# Design review: a minibinder against a DUF3990 domain-containing protein

The target was the DUF3990 domain-containing protein from Selenomonas ruminantium.

Target sequence: MKLYHGTDLFSAEQILQKGIDISAGRKGLDFGTGFYVTPRLTQAIIWAKGTLAPCVLSMELDEDGLIIKGFDKPNKEWAEFVVRNRLRLPVCVDYDCVYGPMADYGVSRMYAKYMANKLTVEQAIEKVRQDTNGWQWVVLTERAVKNVHDIRKVEI

Starting binder sequence: SVLAVLRAERAETLRRLEEDFPNNPDYPDEDEPVPPPPGSGIPGGLTAAEHRQFLRNEVAALDEEIEEEEREEAQ

Predicted structure:
């Protein structure tokens, strides 16, 4: 499948020369430490536009033989997974890739309100998913990195 | 618990203030754009100063919610 990565030109050139380095990823992200990509070119452009020298890379992921966890919608399971990862709490890490909706910064706060019975889980999810139709994938393992091919710059 | 989640989020937000703005020659200026990590939930298109202020505003909101929850649990 076709995936895109939005970043700066220097980081893009490092990826083109040295490959994807999943260990260089930041901690406390929605789906864990890894290489974040999207099937939506518009989302990758948004990620790149936050840099001084915007660059978008395209690539192909061969999904065969990978353990992939999908969140088709922002539900309770998704929210709990995101909150645990953002707070650096223990999660199941046997997935090669995870995909699903993007979350607002305030997802942990809204989940706490749900835990306190001040919101339903549906109300909490609605407050943290709105205003964006973002979709993200993360590549979490070296096995998944080896299944990524054809990395190239995309004209934006 | 609710307080445990709120305090962990506050601690994580403070950690981002320290880690997301290292003394890095690639980000020398408060007025330059700083890309948020994908999957962080931090808005894009912010300068370094605006990014820091966003995180400070989140800490302030968490402080208020923690204080309210502490009062409720003390009853």
């Amino acid at each position: 499948m076709k995936l895109y990565h939005g970043t700066d030109l220097f980081s893009a050139e490092q990826i083109l020369q040295k490959g994807i380095d999943i260990s260089a990823g930041r901690k406390g992200l929605d789906f864990g430490t890894g290489f974040y990509v999207t099937p939506r070119l518009t989302q990758a452009i948004i990620w790149a536009k936050g840099t001084l020298a915007p660059c978008v890379l395209s690539m192909e992921l061969d999904e065969d033989g990978l353990i992939i966890k999908g969140f088709d919608k922002p539900n309770k399971e998704w929210a709990e997974f995101v909150v645990r990862n953002r707070l650096r709490l223990p999660v199941c890490v046997d997935y090669d890739c995870v995909y699903g909706p993007m979350a607002d910064y305030g997802v942990s706060r809204m989940y706490a309100k749900y835990m306190a019975n001040k919101l339903t889980v549906e109300q909490a999810i609605e407050k943290v998913r709105q205003d964006t139709n973002g979709w993200q994938w993360v590549v979490l393992t070296e096995r998944a990195v080896k299944n990524v091919h054809d990395i190239r710059k995309v004209e934006i | 618990s609710v307080l445990a989640v709120l305090r962990a989020e506050r601690a994580e937000t403070l950690r981002r203030l320290e880690e997301d703005f290292p003394n890095n020659p690639d980000y020398p200026d408060e007025d330059e754009p700083v890309p948020p990590p994908p999957g962080s939930g931090i808005p894009g298109g912010l300068t370094a100063a605006e990014h820091r202020q966003f995180l400070r505003n989140e800490v302030a909101a968490l402080d208020e919610e923690i204080e309210e929850e502490e009062r409720e649990e003390a009853q």

All structures and outcomes described here were computed predictions, untested by experiment.

## 1. Glutamate 58 to proline

Glu58, in the binder's second helix, lay against target Tyr105 and formed a salt bridge with target Arg109. Proline here was predicted to diminish binding, so the starting sequence remained the working design. The variant had no reliable pose. Proline removes the charge and cannot donate a backbone hydrogen bond, so it probably cost both the bridge and some helix stability.

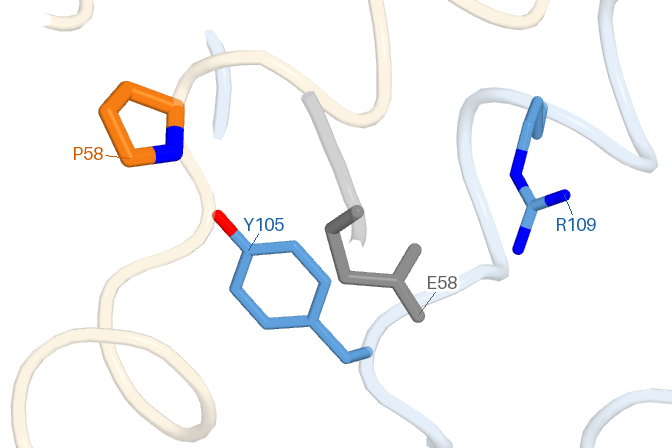
Glutamate 58 (gray) to proline (orange), overlaid on the earlier pose, with target Tyr105 and Arg109 in blue. Each close-up shows one of several predicted models, with close polar atoms joined by dashes; some don't hold up in repeat predictions, and the text doesn't count them.

## 2. Proline 35 to histidine, isoleucine 42 to valine

In the binder's loop, Pro35 rested on target Thr51 and Ile42 on target Tyr105. The modelled interaction stayed about the same, and neither mutation was kept. His35 touched target Thr7 and Thr51 and hydrogen-bonded to the target backbone at Trp47 and Gly50, while Val42 still met Tyr105. The added contacts brought no evident net benefit.

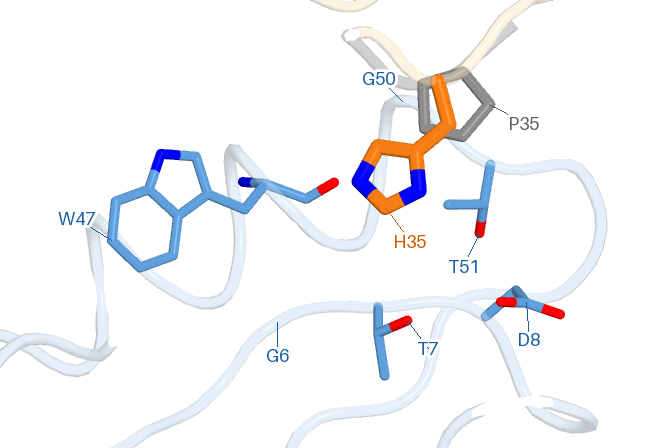
Proline 35 to histidine, near target Thr7, Trp47, Gly50 and Thr51.

## 3. Arginine 15 to tyrosine, aspartate 20 to glutamine

On the binder's first helix, Arg15 pressed against the like-charged target Arg88, and Asp20 formed a salt bridge with target Arg26. Predicted binding was essentially unchanged, and the pair was set aside. Each new side chain only grazed its target arginine. Relief of a repulsion may have offset the loss of an attraction.

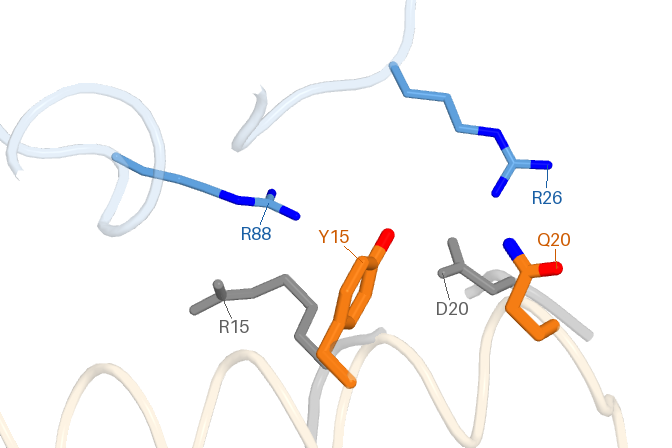
Arginine 15 to tyrosine and aspartate 20 to glutamine, with target Arg26 and Arg88.

## 4. Proline 37 to phenylalanine, glycine 41 to alanine

Binder Pro37 sat against target Arg26, and binder Gly41 shared a backbone hydrogen bond with target Tyr105. With both loop residues mutated, the modelled interaction got weaker, and the variant was dropped. It could not be placed with confidence. The loop may have depended on proline's rigidity, glycine's backbone freedom or both.

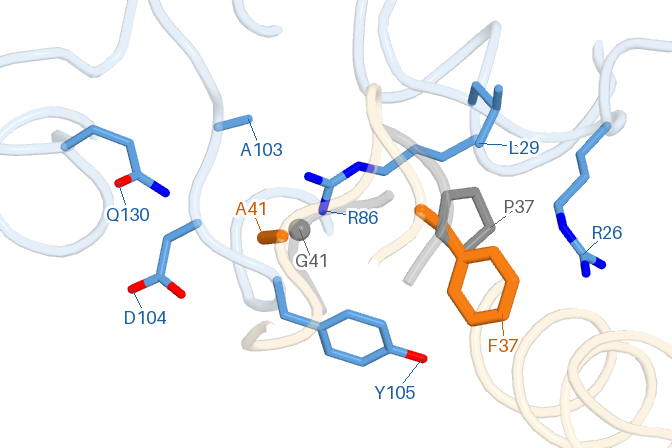
Proline 37 to phenylalanine and glycine 41 to alanine, among target residues including Arg26, Leu29 and Tyr105.

## 5. Alanine 61 to isoleucine, glutamate 65 to arginine

In the binder's second helix, Ala61 just brushed target Arg109, whereas Glu65 lay against it and formed a salt bridge. These mutations were predicted to diminish binding sharply and were discarded. No dependable pose emerged. Placing a positive charge beside Arg109 was a plausible cause, although the bulkier isoleucine could have contributed.

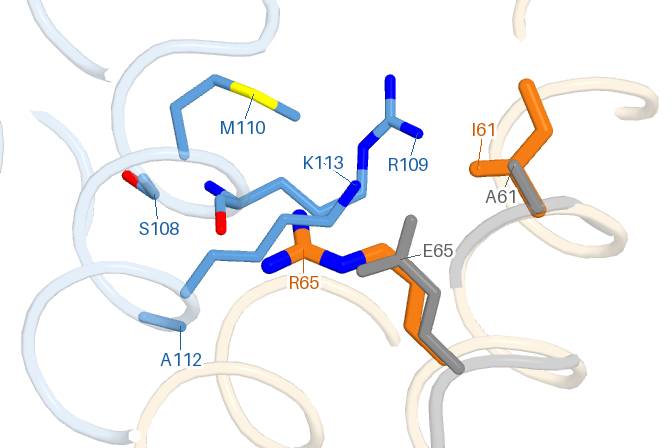
Alanine 61 to isoleucine and glutamate 65 to arginine, overlaid on the earlier pose near target Arg109, Ala112 and Lys113.

## 6. Valine 2 to alanine, serine 40 to glycine

Binder Val2 covered target Ala112, Met115 and Ala116, while Ser40 in the binder's loop skimmed target Leu29, Arg86 and Tyr105. The modelled interaction held steady, and the working design stayed as it was. Ala2 retained both alanine contacts but lost Met115, and Gly40 kept the same faint contacts. A small side chain seemed sufficient at position 2.

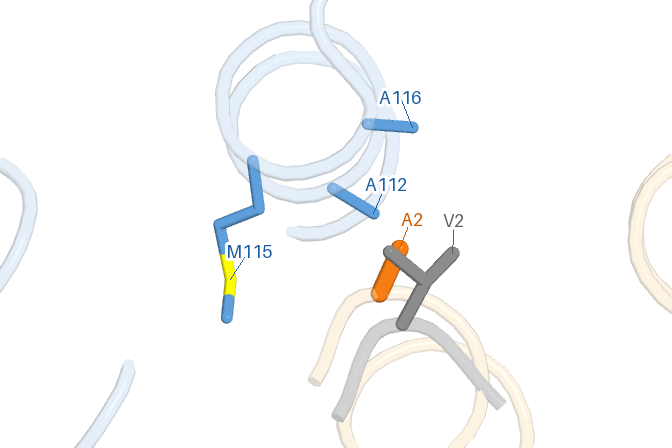
Valine 2 to alanine, beside target Ala112, Met115 and Ala116.

## 7. Glutamate 65 to asparagine

This mutation changed only binder Glu65, which leaned on target Arg109 and paired with its charge. The modelled interaction became much weaker, so glutamate stayed. The variant's position on the target was uncertain. Because asparagine is neutral, the result suggested that losing the negative charge was costly even without reversing it; asparagine's poor fit to helices may have added to the cost.

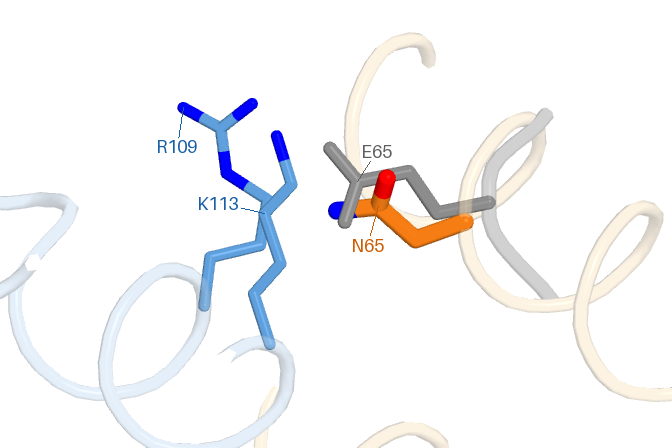
Glutamate 65 to asparagine, overlaid on the earlier pose, with target Arg109 and Lys113.

## 8. Glutamate 9 to histidine

Glu9, in the binder's first helix, touched target Leu87 and Ser108 and hydrogen-bonded to the serine. Histidine was predicted to boost binding and entered the working design. His9 lay against target Tyr105 and Ser108, without the hydrogen bond. Elsewhere, binder Ala61 settled onto target Arg109, and binder Val5 lost contact with target Ala112. The histidine ring may have fitted the surface beside Tyr105 better than a flexible acid.

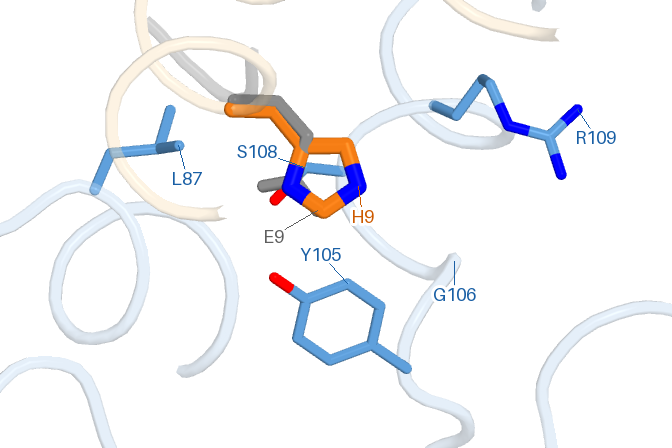
Glutamate 9 to histidine, with target Leu87, Tyr105, Ser108 and Arg109.

## 9. Glycine 44 to valine, glutamate 65 to aspartate

Gly44 in the binder's loop had no consistent target contact. Binder Glu65 rested on target Arg109 and, in this working design, formed salt bridges with both Arg109 and target Lys113. The modelled interaction got stronger, and both mutations were carried forward.

Val44 reached target Ile46. Asp65 still touched Arg109 but bridged only to Lys113, and binder Pro35 lost a contact with target Gly50. The new hydrophobic pairing may have helped, while aspartate preserved the negative charge that asparagine and arginine lacked. Neither mutation was tested alone, so the gain could not be assigned.

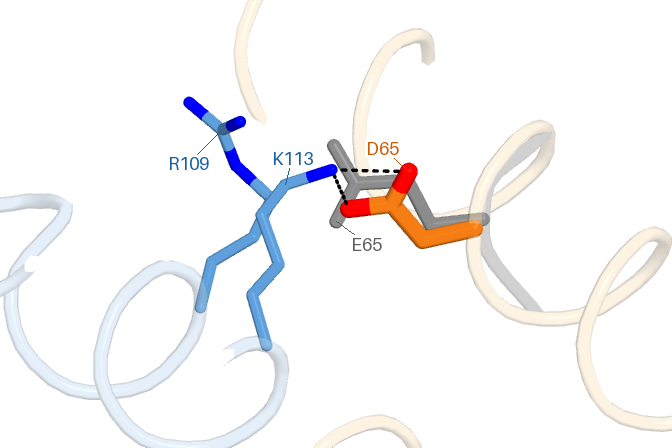
Glutamate 65 to aspartate, with target Arg109 and Lys113.

## 10. Valine 2 to phenylalanine

Binder Val2 occupied the nonpolar patch of target Ala112, Met115 and Ala116. Phenylalanine was predicted to diminish binding and was not adopted. Phe2 touched target Ala112, Lys113, Ala116 and Lys118. Binder Val5 regained Ala112 but lost target Leu87 and Met115, and binder Leu6 lost Ala112. The large ring probably shifted the start of the helix at its neighbours' expense.

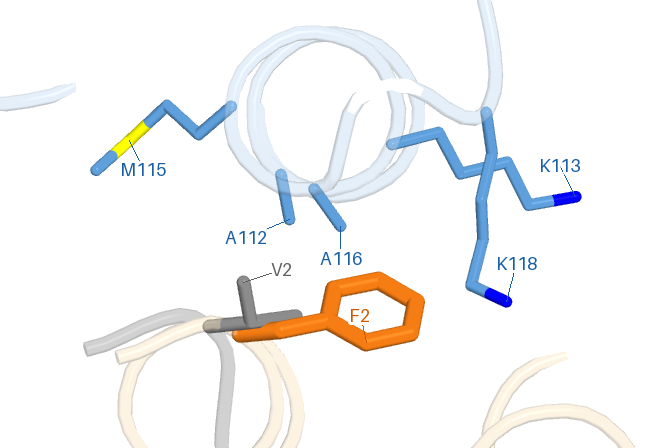
Valine 2 to phenylalanine, with target Ala112, Lys113, Met115, Ala116 and Lys118.

## 11. Glutamate 69 to alanine

Glu69, late in the binder's second helix, formed a salt bridge with target Lys118. Alanine left predicted binding about where it was and was not kept. Ala69 made no lasting target contact. The bridge appeared dispensable, perhaps because binder Glu72 could also pair with Lys118.

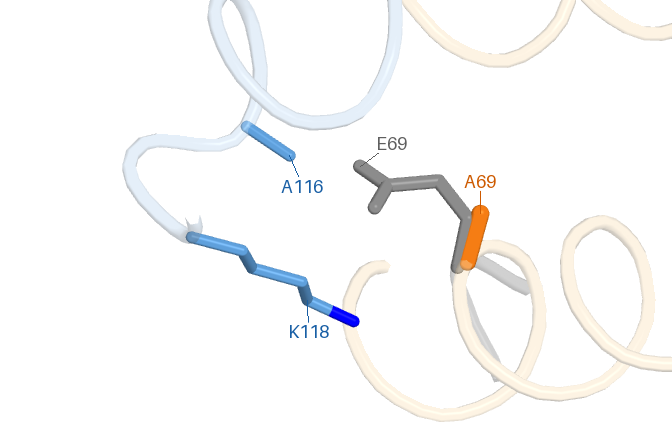
Glutamate 69 to alanine, near target Ala116 and Lys118.

## 12. Tyrosine 27 to serine

Tyr27 lay in the binder's loop, without stable contact with the target. With serine there, the modelled interaction got stronger, and the mutation joined the working design. Ser27 had no stable contact either, so the contacts did not explain the gain. An indirect effect on loop shape was one possibility.

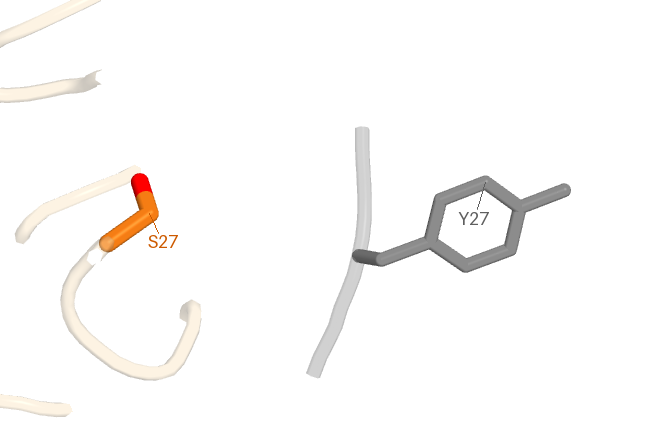
Tyrosine 27 to serine, with the old binder overlaid on the new pose and no target residue near enough to draw.

## 13. Glutamate 12 to tryptophan, glycine 41 to aspartate

Binder Glu12 formed a salt bridge with target Arg88, and binder Gly41 bonded backbone to backbone with target Tyr105. Together the mutations were predicted to diminish binding greatly, and both were rejected. No trustworthy pose was found. Tryptophan could not preserve the bridge, and aspartate may have crowded the loop's close approach. Both variants that replaced Gly41 fared worse, but each carried a second mutation.

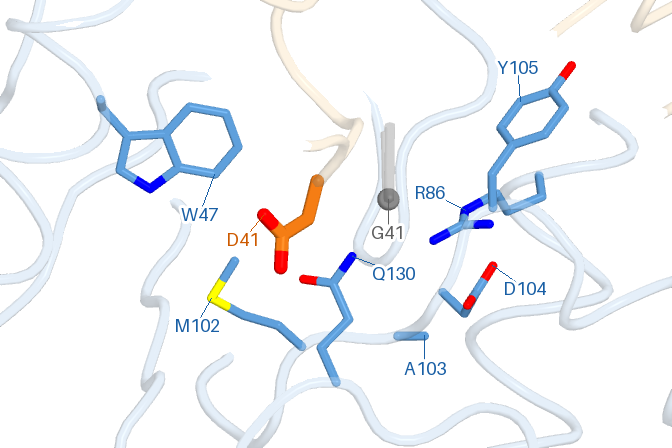
Glycine 41 to aspartate, overlaid on the earlier pose among target residues including Arg86, Asp104 and Tyr105.

## 14. Alanine 61 to lysine

Binder Ala61 sat against target Arg109. The modelled interaction weakened with lysine, so alanine was retained. Lys61 still touched Arg109, but the arginine's salt bridge moved from binder Glu58 to binder Asp65. A long, positive side chain between these acids probably disturbed a favorable arrangement of charges.

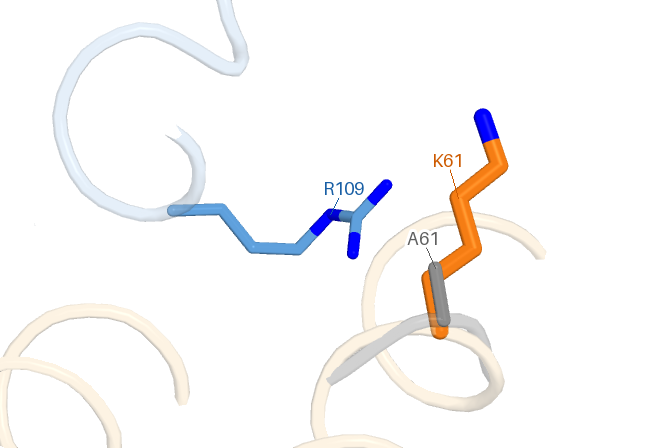
Alanine 61 to lysine, beside target Arg109.

## 15. Valine 5 to isoleucine, alanine 61 to lysine

Binder Val5 contacted target Leu87, Ser108 and Met115, and binder Ala61 contacted target Arg109. This combination was predicted to diminish binding and was left behind. Ile5 added target Tyr111 and Ala112 to valine's contacts. Lys61 brought its positive charge close to Arg109, whose bridge again switched from binder Glu58 to Asp65. Lysine had been unfavorable alone and could account for the result; isoleucine's own effect remained unknown.

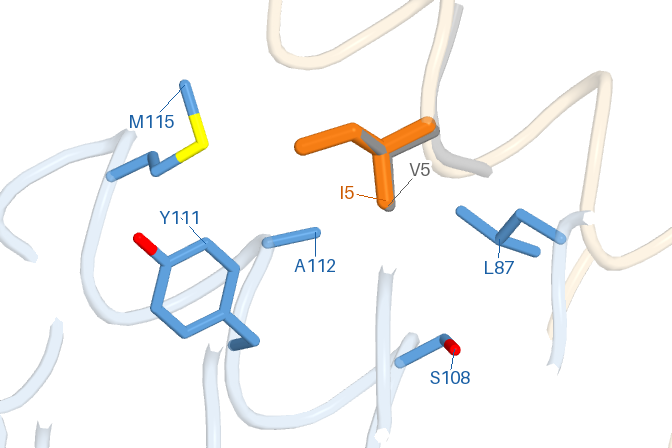
Valine 5 to isoleucine, with target Leu87, Ser108, Tyr111, Ala112 and Met115.

## 16. Glutamate 69 to glutamine

Binder Glu69, a charge partner of target Lys118, was exchanged for its neutral amide. The modelled interaction was neither clearly stronger nor weaker, and glutamate remained. Gln69 made only glancing contact with target Ala116 and Lys118. As with alanine, the charge at this position seemed to matter little.

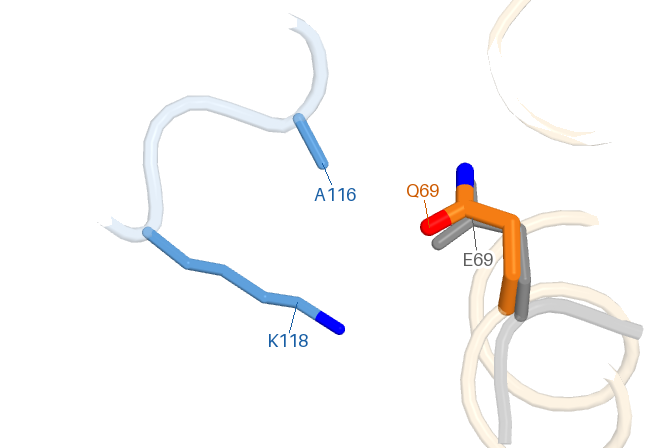
Glutamate 69 to glutamine, near target Ala116 and Lys118.

## 17. Leucine 55 to threonine, glutamate 58 to alanine

Binder Leu55 and Glu58 both flanked target Tyr105, and Glu58 also bridged to target Arg109. The modelled interaction got far weaker, and neither mutation was kept. The variant lacked a reliable placement. The shorter side chains probably left Tyr105 less covered while depriving Arg109 of a partner, though their separate effects were unresolved.

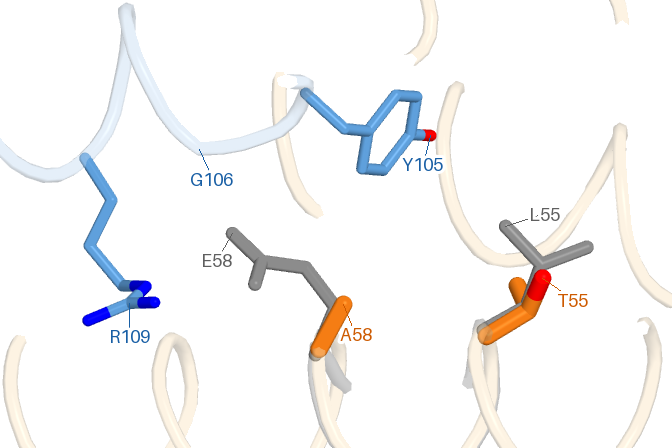
Leucine 55 to threonine and glutamate 58 to alanine, overlaid on the earlier pose with target Tyr105, Gly106 and Arg109.

## The final design and what the predictions favored

The best design was variant 12, whose modelled interaction was far stronger than that of the starting design. It combined glutamate 9 to histidine, tyrosine 27 to serine, glycine 44 to valine and glutamate 65 to aspartate.

Final binder sequence: SVLAVLRAHRAETLRRLEEDFPNNPDSPDEDEPVPPPPGSGIPVGLTAAEHRQFLRNEVAALDEDIEEEEREEAQ

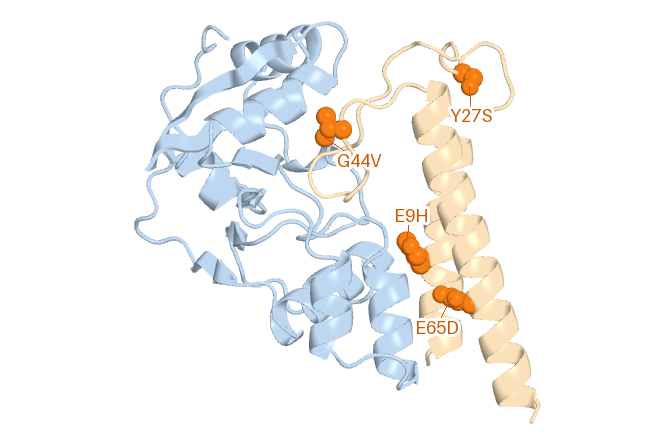
The final complex, with the target pale blue, the binder pale orange and the side chains changed from the start as orange spheres.

The predictions favored a binder that surrounded target Tyr105 with rings and nonpolar surface. Binder His9, Thr13, Arg16, Ile42, Phe54, Leu55 and Glu58 all lay against it, and histidine outperformed glutamate at position 9. The binder's loop added backbone hydrogen bonds through Gly39, Ser40 and Gly41, laid Pro38 against target Tyr36 and Trp47, and reached target Ile46 with the hydrophobic Val44. Binder Ser27 was favored for reasons the contacts did not reveal.

Opposite target Arg109 and Lys113, the predictions favored acids at binder positions 58 and 65, with a small, neutral alanine between them at 61. Small nonpolar residues suited binder position 2, while position 69 tolerated losing its charge.

The changes to avoid, on this computed evidence, were proline at binder position 58, lysine at 61, loss of the acid at 65 and a bulky ring at 2. Binder Glu12, Pro37, Gly41 and Leu55 also looked worth preserving, although that evidence came only from paired mutations.